# Side-chain changes in a minibinder against an HU domain protein

The target is an HU domain-containing protein from Marinilabiliales, and the sequence used may represent just one domain of it. The binder is a 72-residue minibinder.

Target sequence: MSINFKVIGRKNPRDPQAPAKYYASLNSKGRRNIRYIAGEIADRSSLNKMDVLSVIEGFLQIVPKTLNDGYTVDLGEFGNMGLIAKSDAVEKQEEFNATHIQGVKVSFRPGKLFKHELTDAEFEKITTPEESPVTSE

Starting binder: SNEYSRAFLRAMRELLAGEREESIRKMREIASKMSPETARRLNEILDKAERGEINFIQAAFEMLMILIEANQ

Predicted starting complex, target first:
């Protein structure tokens, strides 16, 4: 099983006379939804697909609520999730208050086993003439 | 076997929905009817969660992995 990529060109806007440099762009083969994931788990374990899906849906419901309560979500060696503030800046520390927080972004930090699985990645080059543009850095 | 795994997964869904005390009681009862090794592993996770050593989301995730392994 492999990860598709295509080659894209980028010019350095600081030096437009320099030749373009070429980089990989990963190309998705499609998407797999939670019903597909539950089916794979059920096929490999003899567990019932709908029960597995129900547990997955439970995770999808409780994780955002837990983050919104101010906790990180720890999934062990799979990884963890947390929030990162989108913050304004103020000049004086004592003037900072909650109104200076514009919102949050969700972070995911892959764990040891998650990262290990990705180290065996194999890449396959694809080419589509209509999708080989040269762009600026 | 398969019947007990199904009942356990349903109780796990209840745990994630916030029905902590009743779902844990159900899970321990169901685990007692599984193999001794599986029961030991599941009860260890439940004990850690009740002591606050892991949160119940992590507990549910780890117990799901135990069931997957036990049913392979």

The target's site centres on a largely nonpolar helical surface that includes I41, V55, F59 and I62. Beside it lie polar D51 and Q61, a loop from S45 to N48, and strand residues from V73 to F78. The binder covers this site with helices 1 and 4.

All structures and binding outcomes here come from computation, with no experimental measurement behind them. Each mutant is made from, and compared with, the working design, meaning the best one so far.

## Q58Y

Q58Y, in helix 4, is expected to reduce affinity. The glutamine rests against the target's D74, whereas the tyrosine lies on L75 and G76. Elsewhere, the binder's S1 gains a backbone hydrogen bond to the target's S46. The shift away from D74 may be the cost, though the contacts do not settle it.

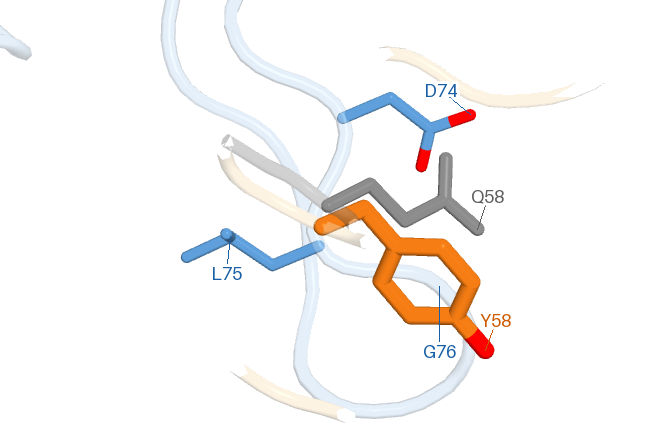
Q58Y beside target D74, L75 and G76, with the old side chain gray, the new one orange and target residues blue. Only one of the repeated predictions is pictured each time, with dashes for its possible hydrogen bonds; only those that persist from model to model count as bonds in the text.

## R13N

With R13N, the mutant scores far below the working design. From helix 1, the arginine lies across the target's S54 and G58 and hydrogen-bonds to Q61 and the S54 backbone. The mutant has no reliably modelled placement on the target. Asparagine is also polar, but probably too short to span these partners.

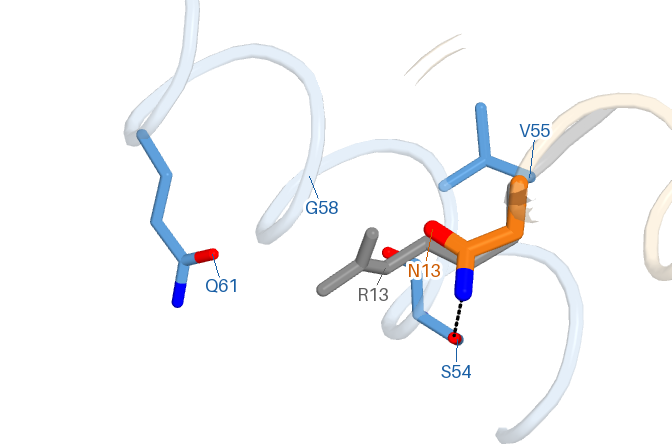
R13N with target S54, V55, G58 and Q61.

## A60R

A60R is predicted to destabilize the complex severely. This helix 4 alanine sits against the target's F59, and with arginine there, no convincing complex emerges. A methyl group fits close to an aromatic ring, where a long, charged side chain likely finds neither room nor enough water.

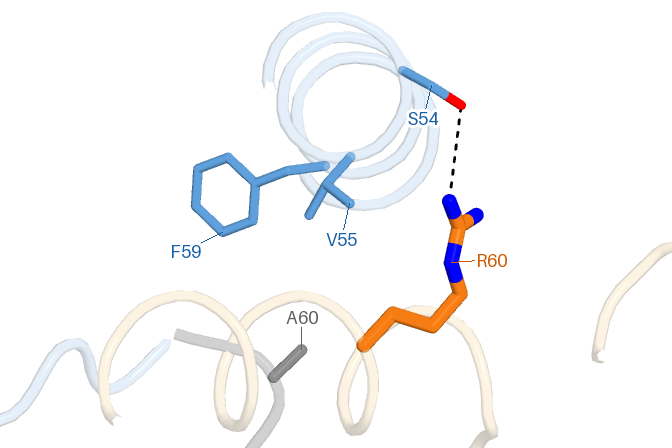
A60R near target S54, V55 and F59.

## I57M

The I57M mutant underperforms badly in silico. The isoleucine, in helix 4, nestles among the target's F59, I62, T66 and V73, while the mutant's binding mode is uncertain. Methionine keeps the nonpolar character, so the loss suggests that this pocket favors isoleucine's compact, branched shape.

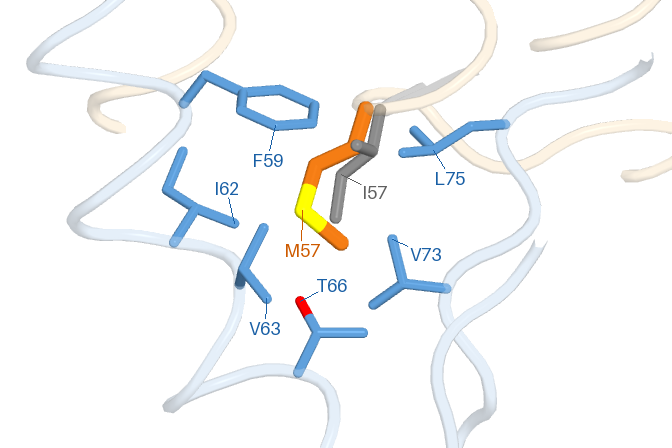
I57M among target F59, I62, V63, T66, V73 and L75.

## R6K, N55M, I57L and N71D

Together, R6K, N55M, I57L and N71D are predicted to weaken binding greatly, leaving no dependable model of the complex. In the working design, R6 touches the target's N48 and forms a salt bridge with D51. The binder's loop residue N55 grazes the target's D74, I57 fills its pocket, and N71 leans on the target's L47. Reshaping position 57 is a plausible cause given I57M, but the other changes could also contribute.

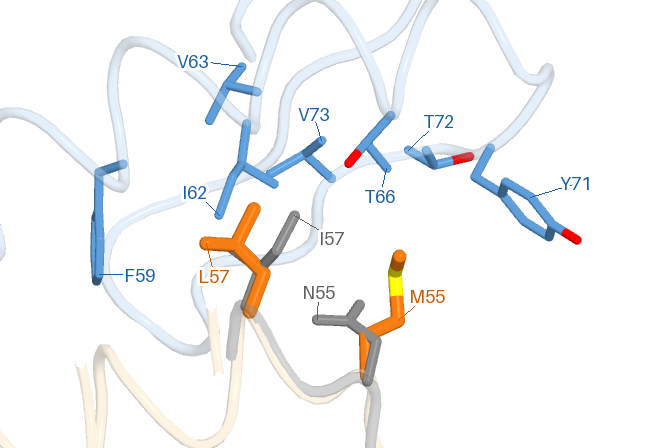
I57L and N55M with target F59, I62, V63, T66, Y71, T72 and V73.

## Q58I

Q58I is expected to reduce affinity sharply. Glutamine offers the target's D74 a polar neighbor, and the isoleucine mutant cannot be placed with confidence. A nonpolar side chain that branches close to the backbone may sit poorly against this acidic stretch of strand.

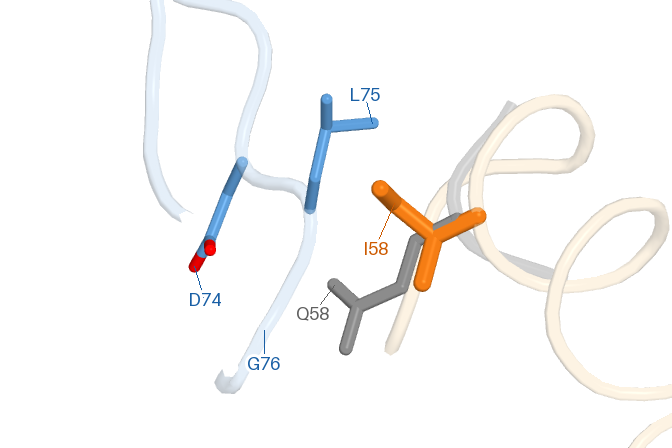
Q58I alongside target D74, L75 and G76.

## L9M, R13H, F61L and I68L

Combining L9M, R13H, F61L and I68L gives a mutant that scores far below the working design and has no clear binding mode. The original L9 contacts the target's L47, D51 and V55, and R13 bonds to S54 and Q61. In helix 4, F61 meets the target's F59, L75 and F78, and I68 meets I41. Even modest substitutions can alter reach and shape, but no single one can be blamed here.

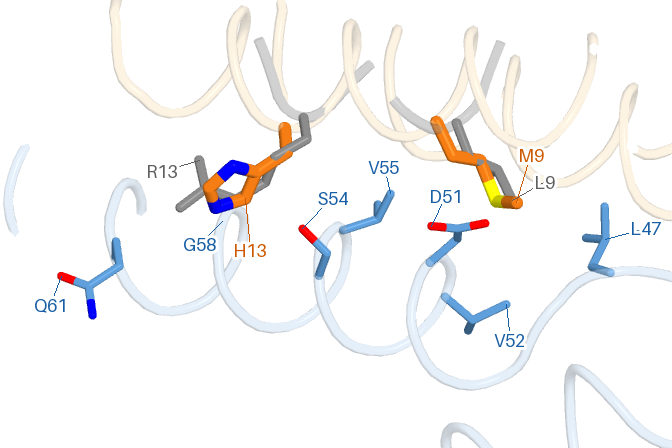
L9M and R13H facing target L47, D51, V52, S54, V55, G58 and Q61.

## L16V

The L16V mutant is predicted to bind much more weakly. The helix 1 leucine covers the target's G58 and F59, and with valine the complex is no longer modelled reliably. Glycine leaves a hollow on a helix surface that a partner's side chain can fill. Valine, a carbon shorter, probably cannot reach into it.

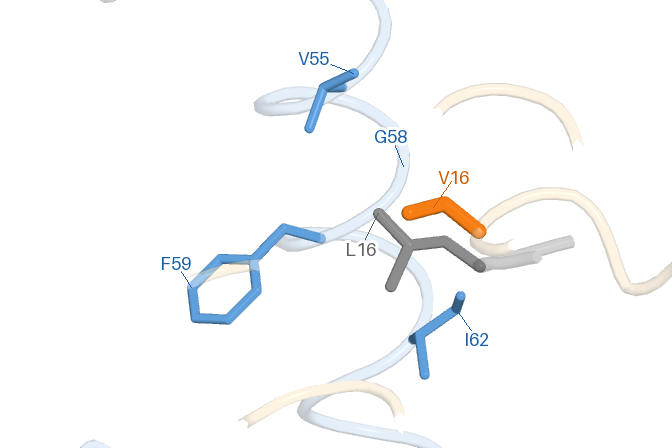
L16V opposite target V55, G58, F59 and I62.

## L64F

L64F is expected to enhance affinity. The helix 4 leucine only brushes the target's V55, whereas phenylalanine settles against V52, V55 and I56. The larger ring appears to fill spare room over this nonpolar patch, outweighing a loosened contact between the binder's L67 and the target's L47. L64F enters the working design.

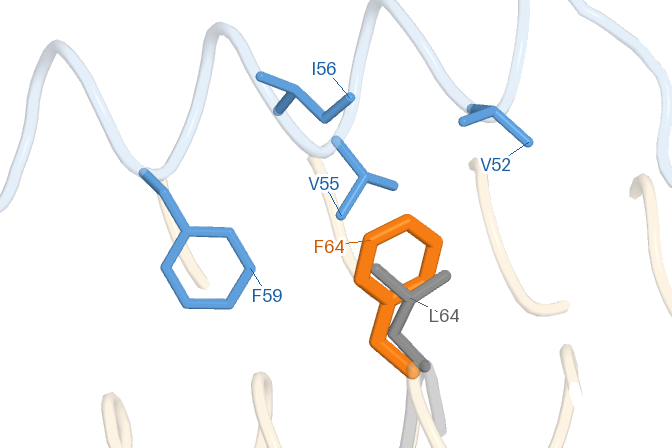
L64F against target V52, V55, I56 and F59.

## F61A

F61A is predicted to destabilize the complex markedly. The binder's phenylalanine links the target's helical F59 with L75 and F78 on the strands, but alanine reaches only F59. Removing the ring likely leaves a nonpolar cavity between the two elements.

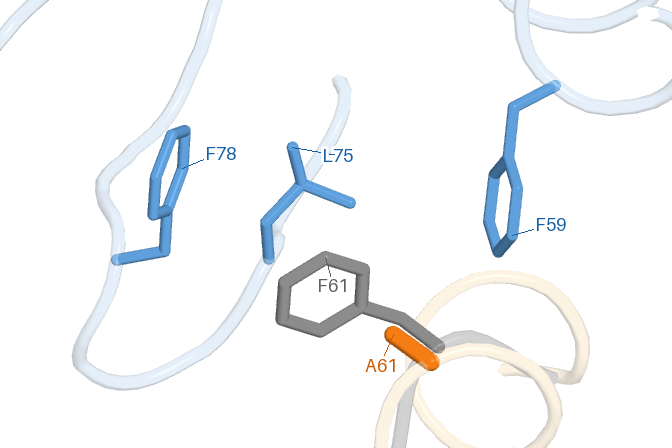
F61A with target F59, L75 and F78.

## S1G, F64L, L67M and I68L

The mutant carrying S1G, F64L, L67M and I68L underperforms in silico. The binder's G1 gains a backbone hydrogen bond to the target's S46, and M67 skims L47 much as leucine does. Position 64 gives up the target's V52 and I56 and scarcely meets V55. Position 68 trades firm contact with the target's I41 and L47 for glancing contact with these and S45. Undoing L64F probably explains part of the loss, and looser packing at 68 may add to it.

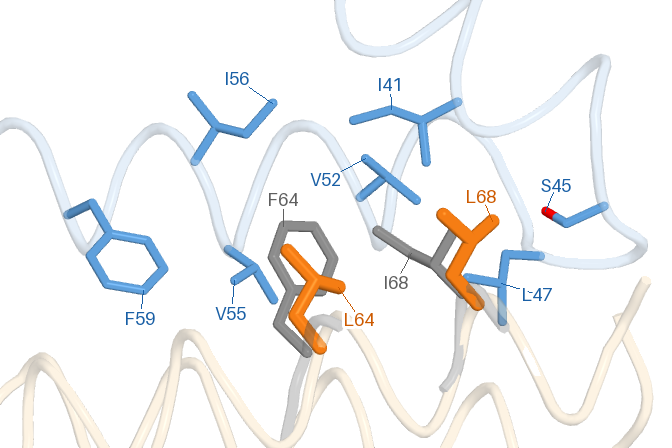
I68L and F64L with target I41, S45, L47, V52, V55, I56 and F59.

## Q58S

Q58S leaves predicted affinity about the same. Glutamine lies against the target's D74, while serine hydrogen-bonds to that residue's backbone. One interaction seems to compensate for the other, so a small polar residue is tolerated here. The working design keeps Q58.

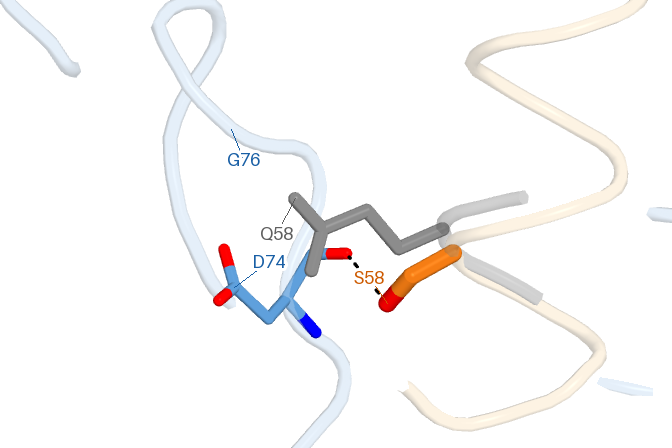
Q58S next to target D74 and G76.

## N71Y

The N71Y mutant outperforms the working design in silico. By this stage the asparagine, at the end of helix 4, touches the target's L47 and hydrogen-bonds to S46 through both backbone and side chain. Tyrosine loses the side-chain bond but keeps the rest, and the binder's R6 now also packs against the target's D51. The ring may cover L47 better than an amide does, although the contacts explain the gain only partly. N71Y is carried forward.

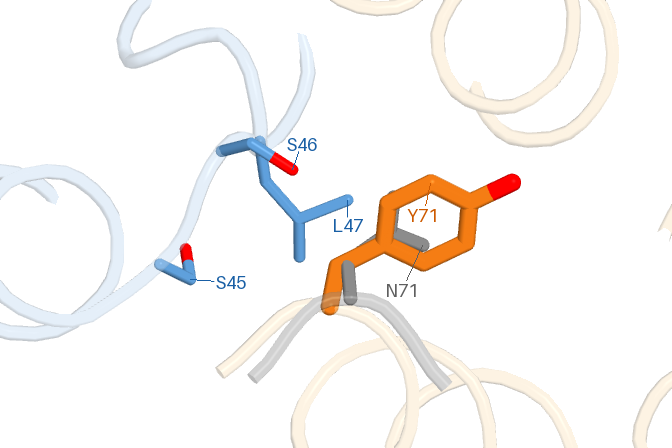
N71Y at the target loop residues S45, S46 and L47.

## N2Y, R6V, L9D and L67F

N2Y, R6V, L9D and L67F together are expected to reduce affinity drastically, and no trustworthy placement is found. The binder's N2 and L67 only graze the target's S46 and L47, respectively, whereas R6 and L9 both engage D51. Valine cannot form the salt bridge, and aspartate would bring a negative charge beside the target's D51 and V55. These are the likeliest culprits, though neither is tested alone.

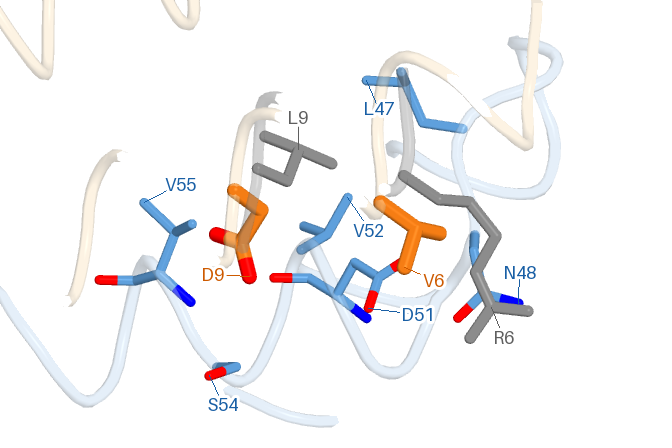
L9D and R6V, with the mutant laid onto the earlier design's pose, near target L47, N48, D51, V52, S54 and V55.

## F61W

F61W scores about level with the working design. Tryptophan contacts the same target residues as phenylalanine: F59, L75 and F78. The pocket apparently accepts either aromatic ring, with no evident reward for extra size. F61 stays in the working design.

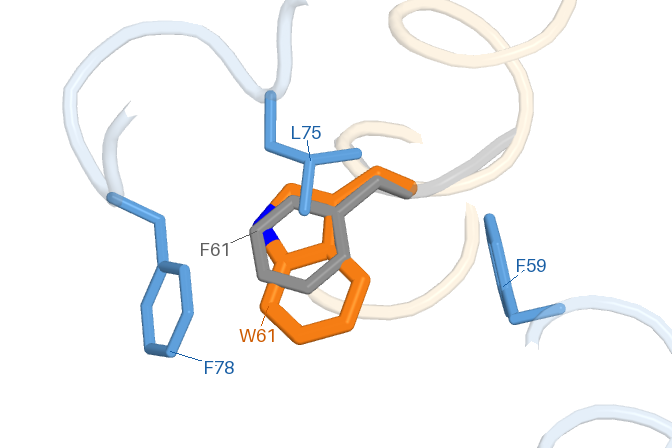
F61W among target F59, L75 and F78.

## I57F

With I57F, binding is predicted to be far weaker. Isoleucine here contacts the target's F59, I62 and T66, while phenylalanine retains only I62. The rigid ring seems unable to seat in the pocket. As with methionine, nonpolar character alone appears insufficient.

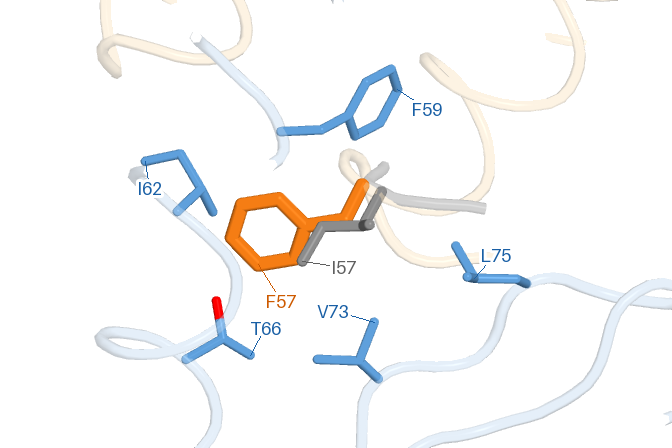
I57F with target F59, I62, T66, V73 and L75.

## R13H, L16A, A60D and L67F

The set R13H, L16A, A60D and L67F underperforms heavily in silico, with no credible binding mode. Histidine lacks the reach that lets R13 bond to the target's S54 and Q61. Alanine shortens the side chain covering G58 and F59, and aspartate would press a charge against F59. The original L67 has only marginal contact with the target's L47. The result echoes the single changes at binder positions 13, 16 and 60, but the blame cannot be apportioned.

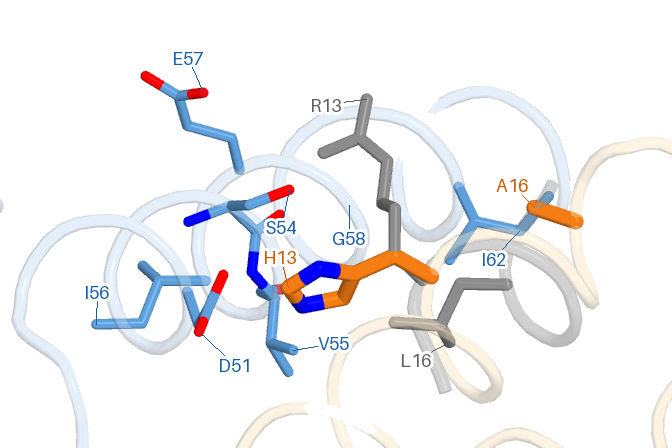
R13H and L16A, with the mutant laid onto the earlier design's pose, near target D51, S54, V55, I56, E57, G58 and I62.

## N55D, Q58Y, F61W and E62S

With N55D, Q58Y, F61W and E62S, the mutant is predicted to bind more tightly. W61 keeps the target's F59, L75 and F78 and adds a hydrogen bond to the L75 backbone, presumably through its indole NH. Y58 rests on the target's D74, without the G76 contact that glutamine has in the working design. The binder's D55 and S62 make no lasting contact, where their predecessors brush the target's D74 and G76.

Alone, Q58Y underperforms in silico on the starting design, and F61W is roughly neutral. Their effects may therefore depend on their neighbors, or the gain may come from N55D or E62S. All four changes are kept.

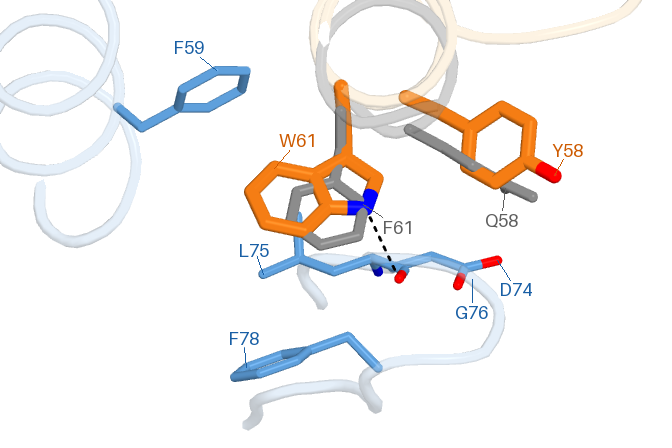
F61W and Q58Y with target F59, D74, L75, G76 and F78.

## The final design

The last mutant is the best overall. It carries N55D, Q58Y, F61W, E62S, L64F and N71Y, scores far above the starting design, and has a confidently modelled interface.

Final binder: SNEYSRAFLRAMRELLAGEREESIRKMREIASKMSPETARRLNEILDKAERGEIDFIYAAWSMFMILIEAYQ

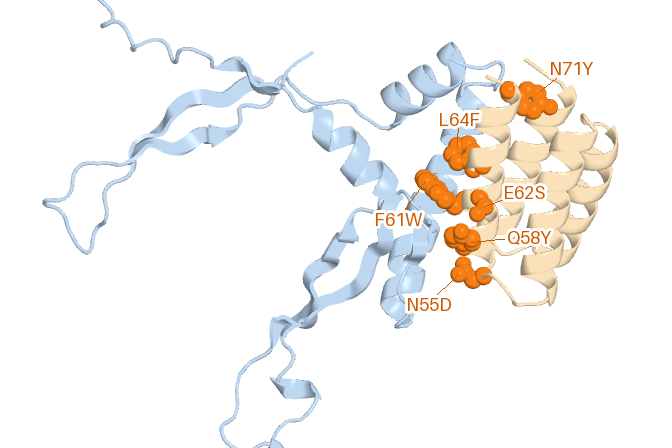
The whole final complex, with the target pale blue, the binder pale orange and the side chains that differ from the start as orange spheres.

## What this target wants from a binder

The predictions favor closely fitted nonpolar side chains around the target's F59: leucine at binder position 16, isoleucine at 57, alanine at 60 and a large aromatic at 61. Phenylalanine at 64 extends this core over the target's V52, V55 and I56. The binder's L9, M12 and I68 add further packing in the models, though none is tested alone.

Around that core, the predictions favor a long arginine at 13 to reach the target's S54 and Q61, and tyrosine at 71 against L47. The binder's R6 and R10 form modelled salt bridges with the target's D51. Position 58 accepts glutamine or serine beside the target's D74, and tyrosine depending on context.

The predictions argue against shortening binder residues 13 or 16, removing the ring at 61, reshaping 57, placing isoleucine at 58, or putting bulk and charge at 60.